Nanobody substitutions against a FeoA domain protein

The target was a bacterial FeoA domain protein, with the sequence: MNNNSNEKHEHMNSEEDSSSGSAFPLTFASEGQKVRIVALKGGRGFQERLISMGFNAGDEIEIVQSRQQGSVLVASEGGRYILGGGMAQKIMVVQI

The starting nanobody, numbered sequentially along its chain, was: QVQLVESGGGLVQAGGSLRLSCAASGFTGRVSAMAWYRQAPGKEREWVAAIFTGDGSTRYADSVKGRFTISRDNAKNTVYLQMNSLKPEDTAVYYCNVYELTRSGTIYDYWGQGTQVTVSA

In silico complex, binder last:
Amino acid sequence: MNNNSNEKHEHMNSEEDSSSGSAFPLTFASEGQKVRIVALKGGRGFQERLISMGFNAGDEIEIVQSRQQGSVLVASEGGRYILGGGMAQKIMVVQI
Amino acid sequence: QVQLVESGGGLVQAGGSLRLSCAASGFTGRVSAMAWYRQAPGKEREWVAAIFTGDGSTRYADSVKGRFTISRDNAKNTVYLQMNSLKPEDTAVYYCNVYELTRSGTIYDYWGQGTQVTVSA
Repeated sequence: MNNNSNEKHEHMNSEEDSSSGSAFPLTFASEGQKVRIVALKGGRGFQERLISMGFNAGDEIEIVQSRQQGSVLVASEGGRYILGGGMAQKIMVVQI
Repeated sequence: QVQLVESGGGLVQAGGSLRLSCAASGFTGRVSAMAWYRQAPGKEREWVAAIFTGDGSTRYADSVKGRFTISRDNAKNTVYLQMNSLKPEDTAVYYCNVYELTRSGTIYDYWGQGTQVTVSA
């Protein structure tokens, strides 16, 4: 997408209402936690791949299962996906 | 400008302990989370532990649970990694990673240059 999207969520919420400023990579999330994607990190090709899988800034996802080595099973609009630790590290979220 | 300075690495025998420190400074926004990652030669960088500044909750990779403890000093934006019962498999460069949320809602993350931990058999 745009060249700055990997560090922030554009126009999503210029003043965060979320508690205590908890923007973090999806890797850190716990089972049962609901989060909103605020930014995708990585190169353009990687970001396009995540978007094609249904992971866009603004989307809400739920952590169904925390897995070993930082991977997670998530539920999104597009279904359930196992995201490896490398992918999860590049999906920035806030707690909802 | 943000600076992250890791220290505490070194050479230690298996079963030993080390404590890593990362002093973080220069933020204009709020630090939302602090973490440690590591990278062994020929391997991808992997997450080790994280601490959230709001509620102080912690998370650990399975490979270090029960042996490593992440903690922080709120007053100094310093994060620590206490590493006990070290194994040769823990040999890696350890990186401090800090997440900043600005008042405008922008999220930045920062990395230190790393500190080497070597665990001899």

All structures and effects were derived by comparing computed predictions, and none was measured.

Trial 1 changed serine 32 to leucine in CDR1 and tyrosine 108 to glutamate in CDR3. It seemed from the prediction that this variant would bind more strongly than the starting design. Ser32 had only grazed the target's Gly21 and Ala23, whereas the larger, nonpolar leucine rested against Gly21. Tyr108 had contacted target Glu7, while glutamate just brushed Lys41. The pose also shifted, so neither substitution could be credited alone. Both were kept in the new incumbent.

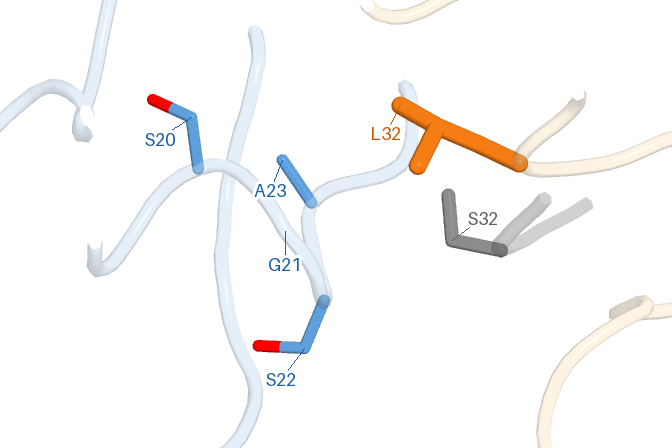
Serine 32 to leucine near target Gly21 and Ala23, with the old side chain gray, the new one orange and target residues blue. Here and below, any dashes link polar atoms that lie close in one sampled model; the text follows the consensus of the predictions, so the two can differ.

Trial 2 changed alanine 33 to isoleucine in CDR1, with tyrosine 99 to tryptophan and isoleucine 107 to phenylalanine in CDR3. The combination was predicted to be favorable for binding. Ile33 kept alanine's contact with target Phe28 and also reached Phe24. Trp99 still covered the target's Pro25, Phe28 and Met92, though it lost tyrosine's hydrogen bonds to Gln89. Phe107 retained the Met92 contact and a backbone hydrogen bond to Lys41, and added Ala23 and Ala39. Broader nonpolar contact plausibly helped, and all three were carried forward.

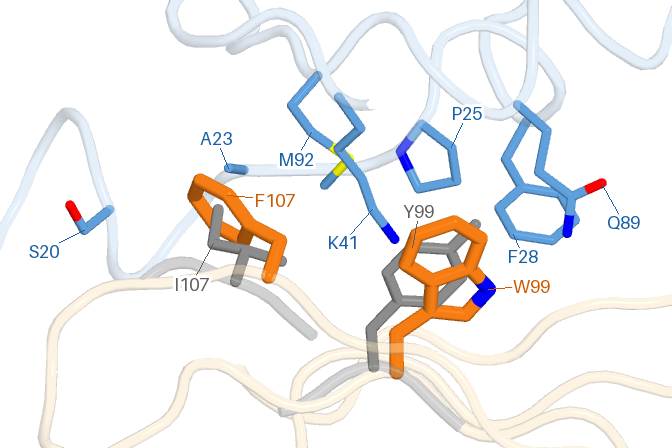
Tyrosine 99 to tryptophan and isoleucine 107 to phenylalanine, with target Ala23, Pro25, Phe28 and Met92.

Trial 3 changed tryptophan 99 to valine and phenylalanine 107 to methionine. Predicted binding was greatly weakened relative to the incumbent, and the variant could not be placed reliably on the target. Both rings that had met target Met92 were gone, but without a dependable structure the loss could not be assigned to either substitution.

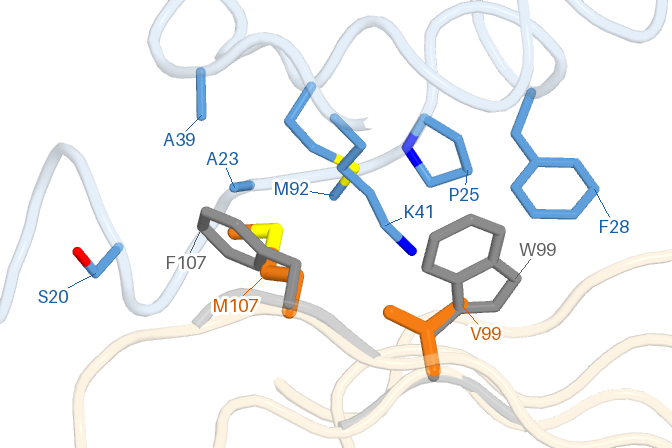
Tryptophan 99 to valine and phenylalanine 107 to methionine, overlaid on the earlier pose beside target Pro25, Ala39 and Met92.

Trial 4 changed leucine 32 to aspartate, arginine 59 to phenylalanine in CDR2, and tryptophan 99 to aspartate. The expected strength of binding shrank sharply, and no trustworthy pose emerged. Arg59 had hydrogen-bonded to target Ser30 and the backbone of Phe28 and Ala29, which a phenylalanine side chain cannot do. Asp99 would also have brought a charge to the nonpolar patch of Pro25, Phe28 and Met92.

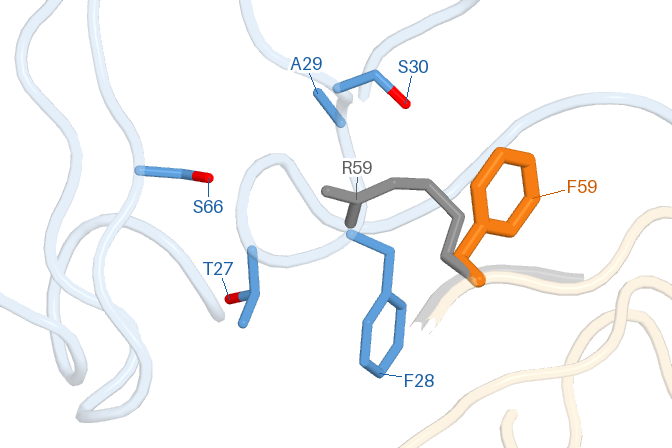
Arginine 59 to phenylalanine, overlaid on the earlier pose beside target Phe28, Ala29 and Ser30.

Trial 5 changed arginine 30 to phenylalanine in CDR1 and phenylalanine 52 to tyrosine in CDR2. This variant appeared in the model to bind less strongly than the incumbent. The binder's Arg30 had lain against target Gly21, but Phe30 found no lasting partner. Tyr52 kept the contact with target Phe24. In the framework, Tyr37 gained a hydrogen bond to target Gln89, while Glu46 and Trp47 let go of Gln68.

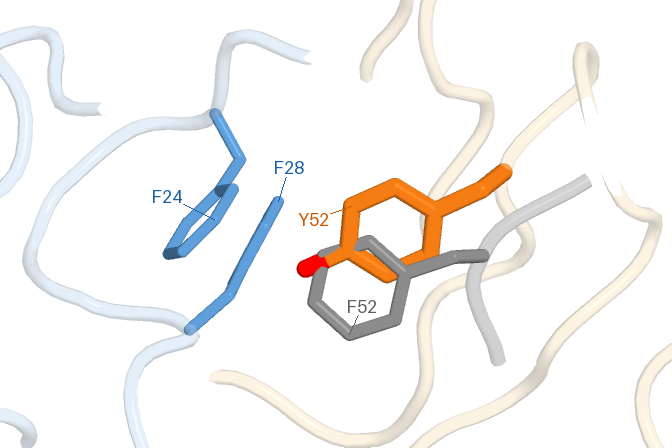
Phenylalanine 52 to tyrosine, with target Phe24 and Phe28.

Trial 6 changed phenylalanine 52, tryptophan 99 and phenylalanine 107 each to isoleucine. Together these were predicted to be highly unfavorable for binding, and the pose became uncertain. The rings had spanned the target's Phe24, Pro25, Phe28, Ala39 and Met92. Shrinking them all may have removed too much nonpolar contact, although that said little about any one substitution.

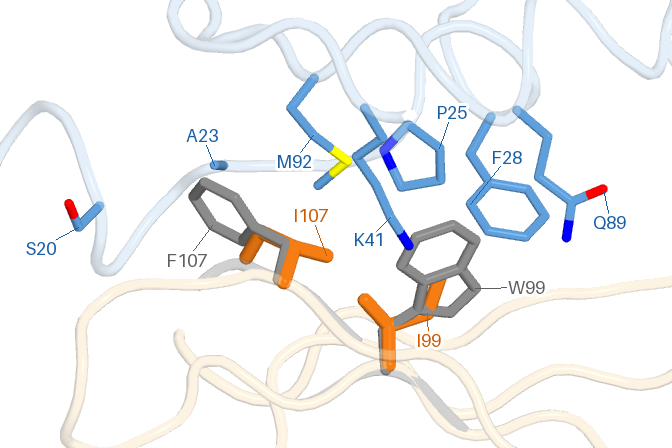
Tryptophan 99 to isoleucine and phenylalanine 107 to isoleucine, overlaid on the earlier pose beside target Ala23, Pro25, Phe28 and Met92.

Trial 7 changed phenylalanine 107 to glycine and glutamate 108 to leucine. Modelled binding was much weaker than the incumbent's, with no reliable placement. Glycine left no side chain to cover target Ala23, Ala39 and Met92, and probably loosened the loop. Glu108 had only skimmed Lys41, making the lost ring the likelier cause, though the two were not separated.

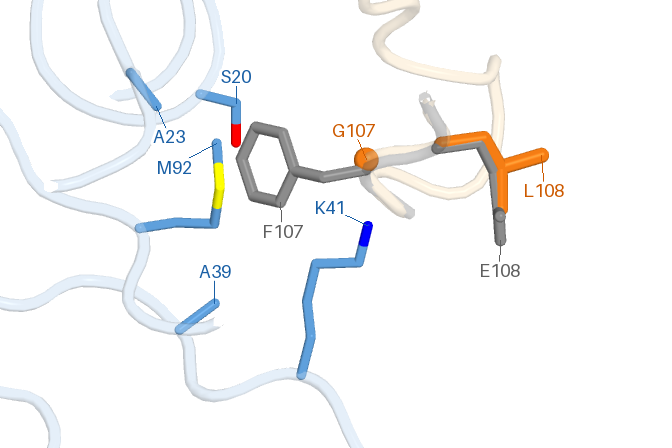
Phenylalanine 107 to glycine and glutamate 108 to leucine, overlaid on the earlier pose beside target Ala39, Lys41 and Met92.

Trial 8 changed only phenylalanine 107 to tryptophan. The predicted strength of binding fell steeply. Trp107 still reached target Ala23 and Met92 and kept the backbone hydrogen bond to Lys41, but it leaned on Lys41 in place of Ala39. The binder's Arg30 lost Gly21, and Trp47 lost a hydrogen bond to Gln68. The larger ring may have fitted poorly, though these modest changes did not fully explain so large a drop.

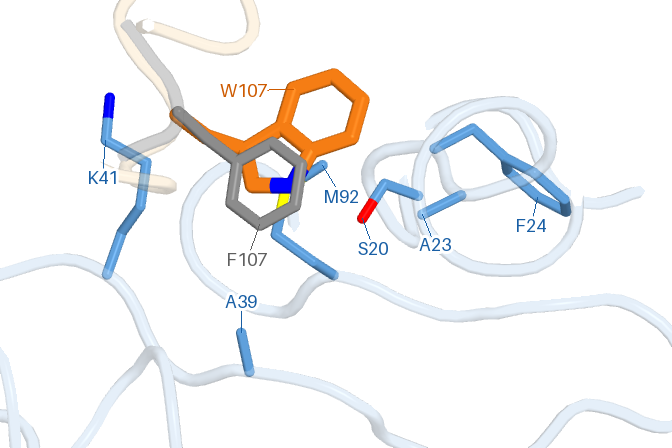
Phenylalanine 107 to tryptophan, with target Ala23, Ala39, Lys41 and Met92.

Trial 9 changed leucine 32 to isoleucine, alanine 50 to tryptophan in CDR2, and phenylalanine 107 to histidine. It seemed that this variant, as modelled, would bind less strongly than the incumbent. Ile32 left target Gly21 and scarcely reached Ala23, and Trp50 met Phe28 just as alanine had. His107 kept only Met92, suggesting that a smaller, polar ring covered that surface less well, although its share of the loss was unknown.

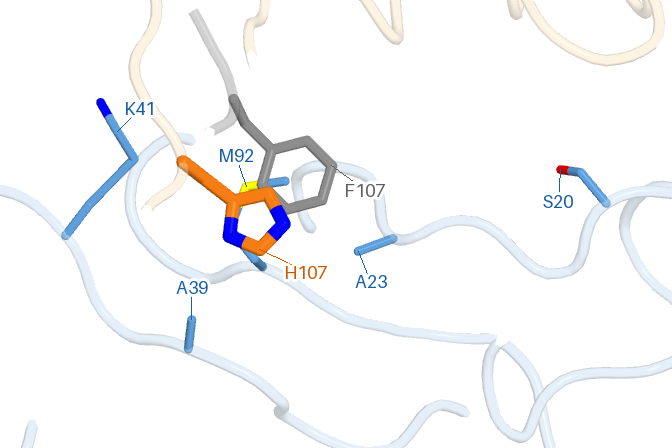
Phenylalanine 107 to histidine, with target Ala23, Ala39 and Met92.

Trial 10 changed alanine 35 to leucine in CDR1. This substitution was computed to be very unfavorable for binding. Leucine touched target Phe28 as alanine had, but the binder's Tyr37 lost Phe28, Ile33 lost Phe24 and Glu44 lost Gln69. A new salt bridge from Glu108 to target Lys41 did not compensate. The extra bulk probably crowded the space around Phe28.

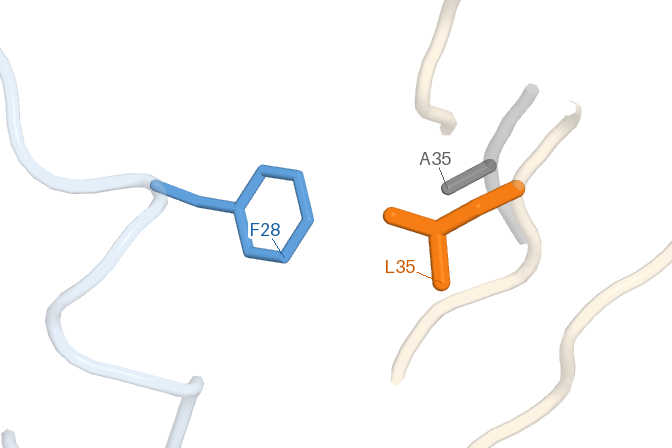
Alanine 35 to leucine, with target Phe28.

Trial 11 changed phenylalanine 52 to tyrosine, this time alone. Predicted binding was weakened relative to the incumbent. The ring stayed against target Phe24, and Tyr37 again gained a hydrogen bond to Gln89, but the binder's Arg30 and Glu44 lost Gly21 and Gln69, respectively. The added hydroxyl found no hydrogen-bond partner on the target and may have been costly in nonpolar surroundings. It could therefore have contributed to the result of trial 5.

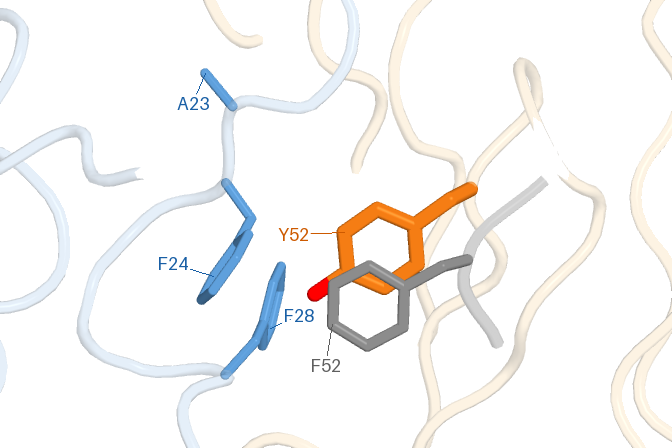
Phenylalanine 52 to tyrosine, with target Ala23, Phe24 and Phe28.

Trial 12 changed arginine 59 to glycine. The expected strength of binding dropped a long way. Arginine's hydrogen bonds to target Ser30 and the backbone of Phe28 and Ala29 vanished, along with its packing against Phe28. The pose shifted, and the binder's Asp109 lost its hydrogen bond to Gln89. The long, hydrogen-donating side chain had apparently helped to hold the nanobody in position.

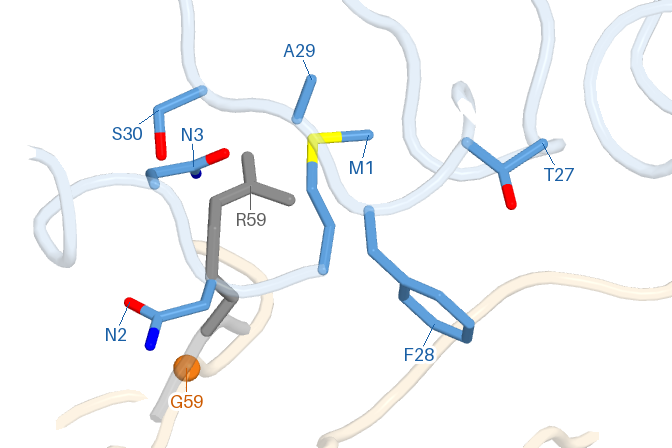
Arginine 59 to glycine, with target Thr27, Phe28, Ala29 and Ser30.

Trial 13 changed tryptophan 99 to isoleucine alone. This variant appeared, by prediction, to bind far more strongly than the incumbent, and replaced it. Ile99 kept target Pro25 and Met92 but gave up Phe28 and Gln89. The binder's Phe52 now reached Phe28, Tyr37 moved from Phe28 to Gln89, and Glu46 met Gln69, while Ala35 lost Phe28. A compact side chain may have let its neighbors settle better. The same substitution had been part of trial 6, so its benefit seemed to depend on keeping Phe52, Phe107 or both.

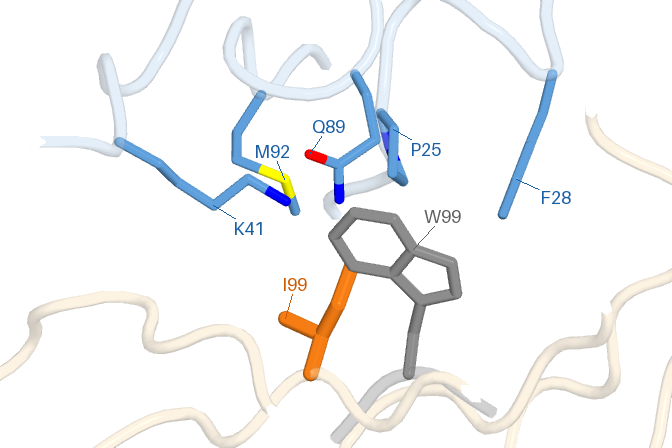
Tryptophan 99 to isoleucine, with target Pro25, Phe28, Gln89 and Met92.

Trial 14 changed arginine 59 to leucine and aspartate 109 to asparagine in CDR3. The pair was predicted to be strongly unfavorable for binding, and gave no dependable pose. Leucine could not reproduce arginine's hydrogen bonds to target Ser30 and the Phe28 backbone. Asp109 had formed a salt bridge with Lys41 and a hydrogen bond to Gln89, and neutral asparagine could not keep the charge pairing. Either loss might have mattered.

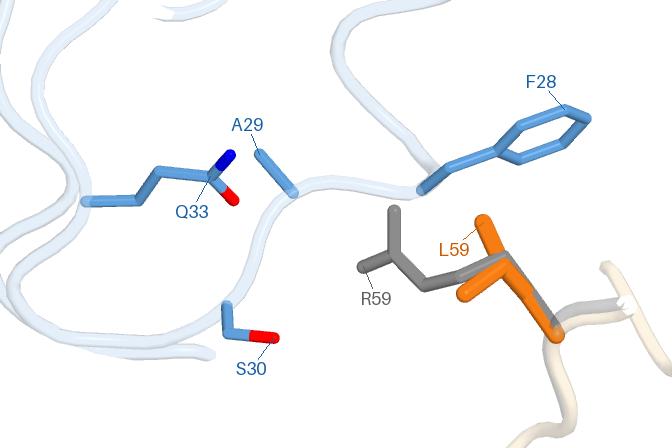
Arginine 59 to leucine, overlaid on the earlier pose beside target Phe28, Ala29 and Ser30.

Trial 15 changed leucine 32 to serine, isoleucine 99 to tryptophan and phenylalanine 107 to isoleucine. Computed binding was greatly weakened relative to the incumbent, and the pose shifted. Ser32 lost target Gly21, and Ile107 no longer covered Ser20 or Ala39. Trp99 regained Phe28 and Gln89 and also reached Lys41, while the binder's Asp109 stopped packing against that lysine. As in trial 13, wider contact at position 99 did not go with a better prediction.

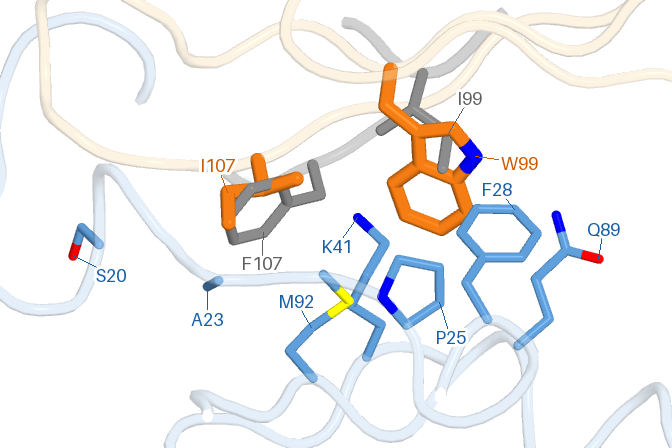
Isoleucine 99 to tryptophan and phenylalanine 107 to isoleucine, with target Ala23, Pro25, Phe28, Lys41 and Met92.

Trial 16 changed leucine 32 to tryptophan, phenylalanine 52 to isoleucine and leucine 101 to histidine in CDR3. The modelled strength of binding shrank. Trp32 kept target Gly21 and added Ser20 and a hydrogen bond to the Ala23 backbone. However, Ile52 held Phe24 without Phe28, and His101 lost leucine's contact with Ser20. The binder's Ile99 also lost Met92, and Phe107 lost Ser20 and Ala23. These losses probably outweighed the gains.

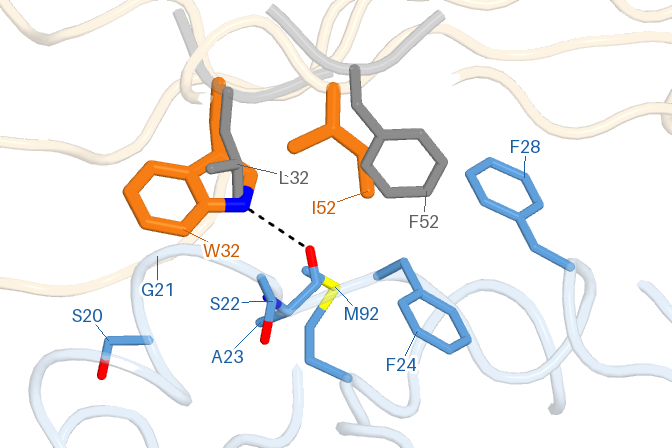
Leucine 32 to tryptophan and phenylalanine 52 to isoleucine, with target Ser20, Gly21, Ala23, Phe24 and Phe28.

Trial 17 changed leucine 32 to proline, isoleucine 33 to leucine and phenylalanine 107 to isoleucine. It seemed from the prediction that this variant would bind far less strongly than the incumbent, and its position on the target was unresolved. Proline might have distorted CDR1 where it met target Gly21, Phe24 and Phe28, and isoleucine offered less surface than Phe107 toward Ala39 and Met92. The causes could not be separated.

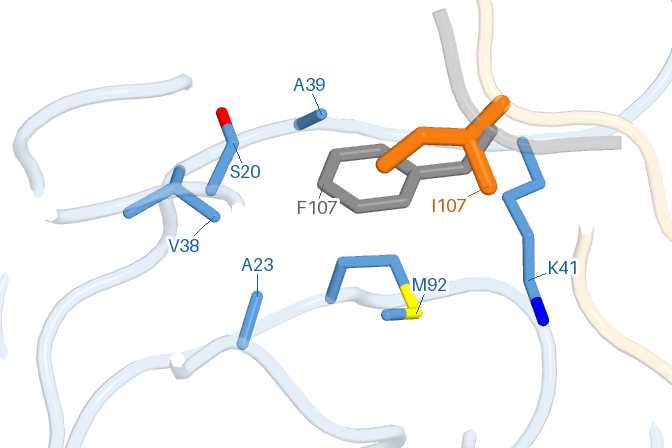
Phenylalanine 107 to isoleucine, overlaid on the earlier pose beside target Ala23, Ala39, Lys41 and Met92.

The best design was that of trial 13, with Leu32, Ile33, Ile99, Phe107 and Glu108 in place of the starting residues. It had a confidently modelled interface and was predicted to bind far better than the start. Its sequence was: QVQLVESGGGLVQAGGSLRLSCAASGFTGRVLIMAWYRQAPGKEREWVAAIFTGDGSTRYADSVKGRFTISRDNAKNTVYLQMNSLKPEDTAVYYCNVIELTRSGTFEDYWGQGTQVTVSA

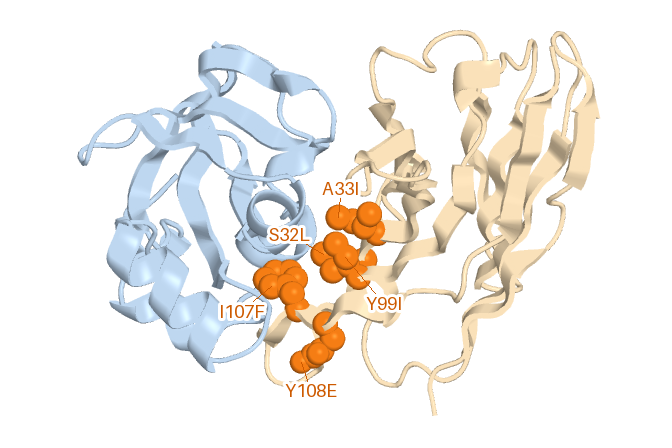
The whole final complex, with the target pale blue, the binder pale orange and the side chains that differ from the start as orange spheres.

Overall, the predictions favored closely fitted nonpolar side chains over the target's Phe24, Pro25, Phe28 and Met92. The binder's Ile33, Trp47, Ala50 and Phe52 surrounded Phe28, with Ile33 and Phe52 also meeting Phe24. Compact Ile99 against Pro25 and Met92 gave the clearest single gain, in a design that kept Phe52 and Phe107. That Phe107 ring spanned target Ser20, Ala23, Ala39, Lys41 and Met92, and every variant that replaced it fared worse. Leu32 and Leu101 covered target Gly21 and Ser20, though neither was tested alone.

On the polar side, the predictions favored Arg59 donating hydrogen bonds to target Ser30 and the Phe28 backbone and, less certainly, an acidic residue at binder position 109 facing Lys41 and Gln89. They argued against added bulk at binder position 35, a hydroxyl at 52, tryptophan at 99 or 107, loss of the arginine at 59, and shrinking several aromatic side chains at once.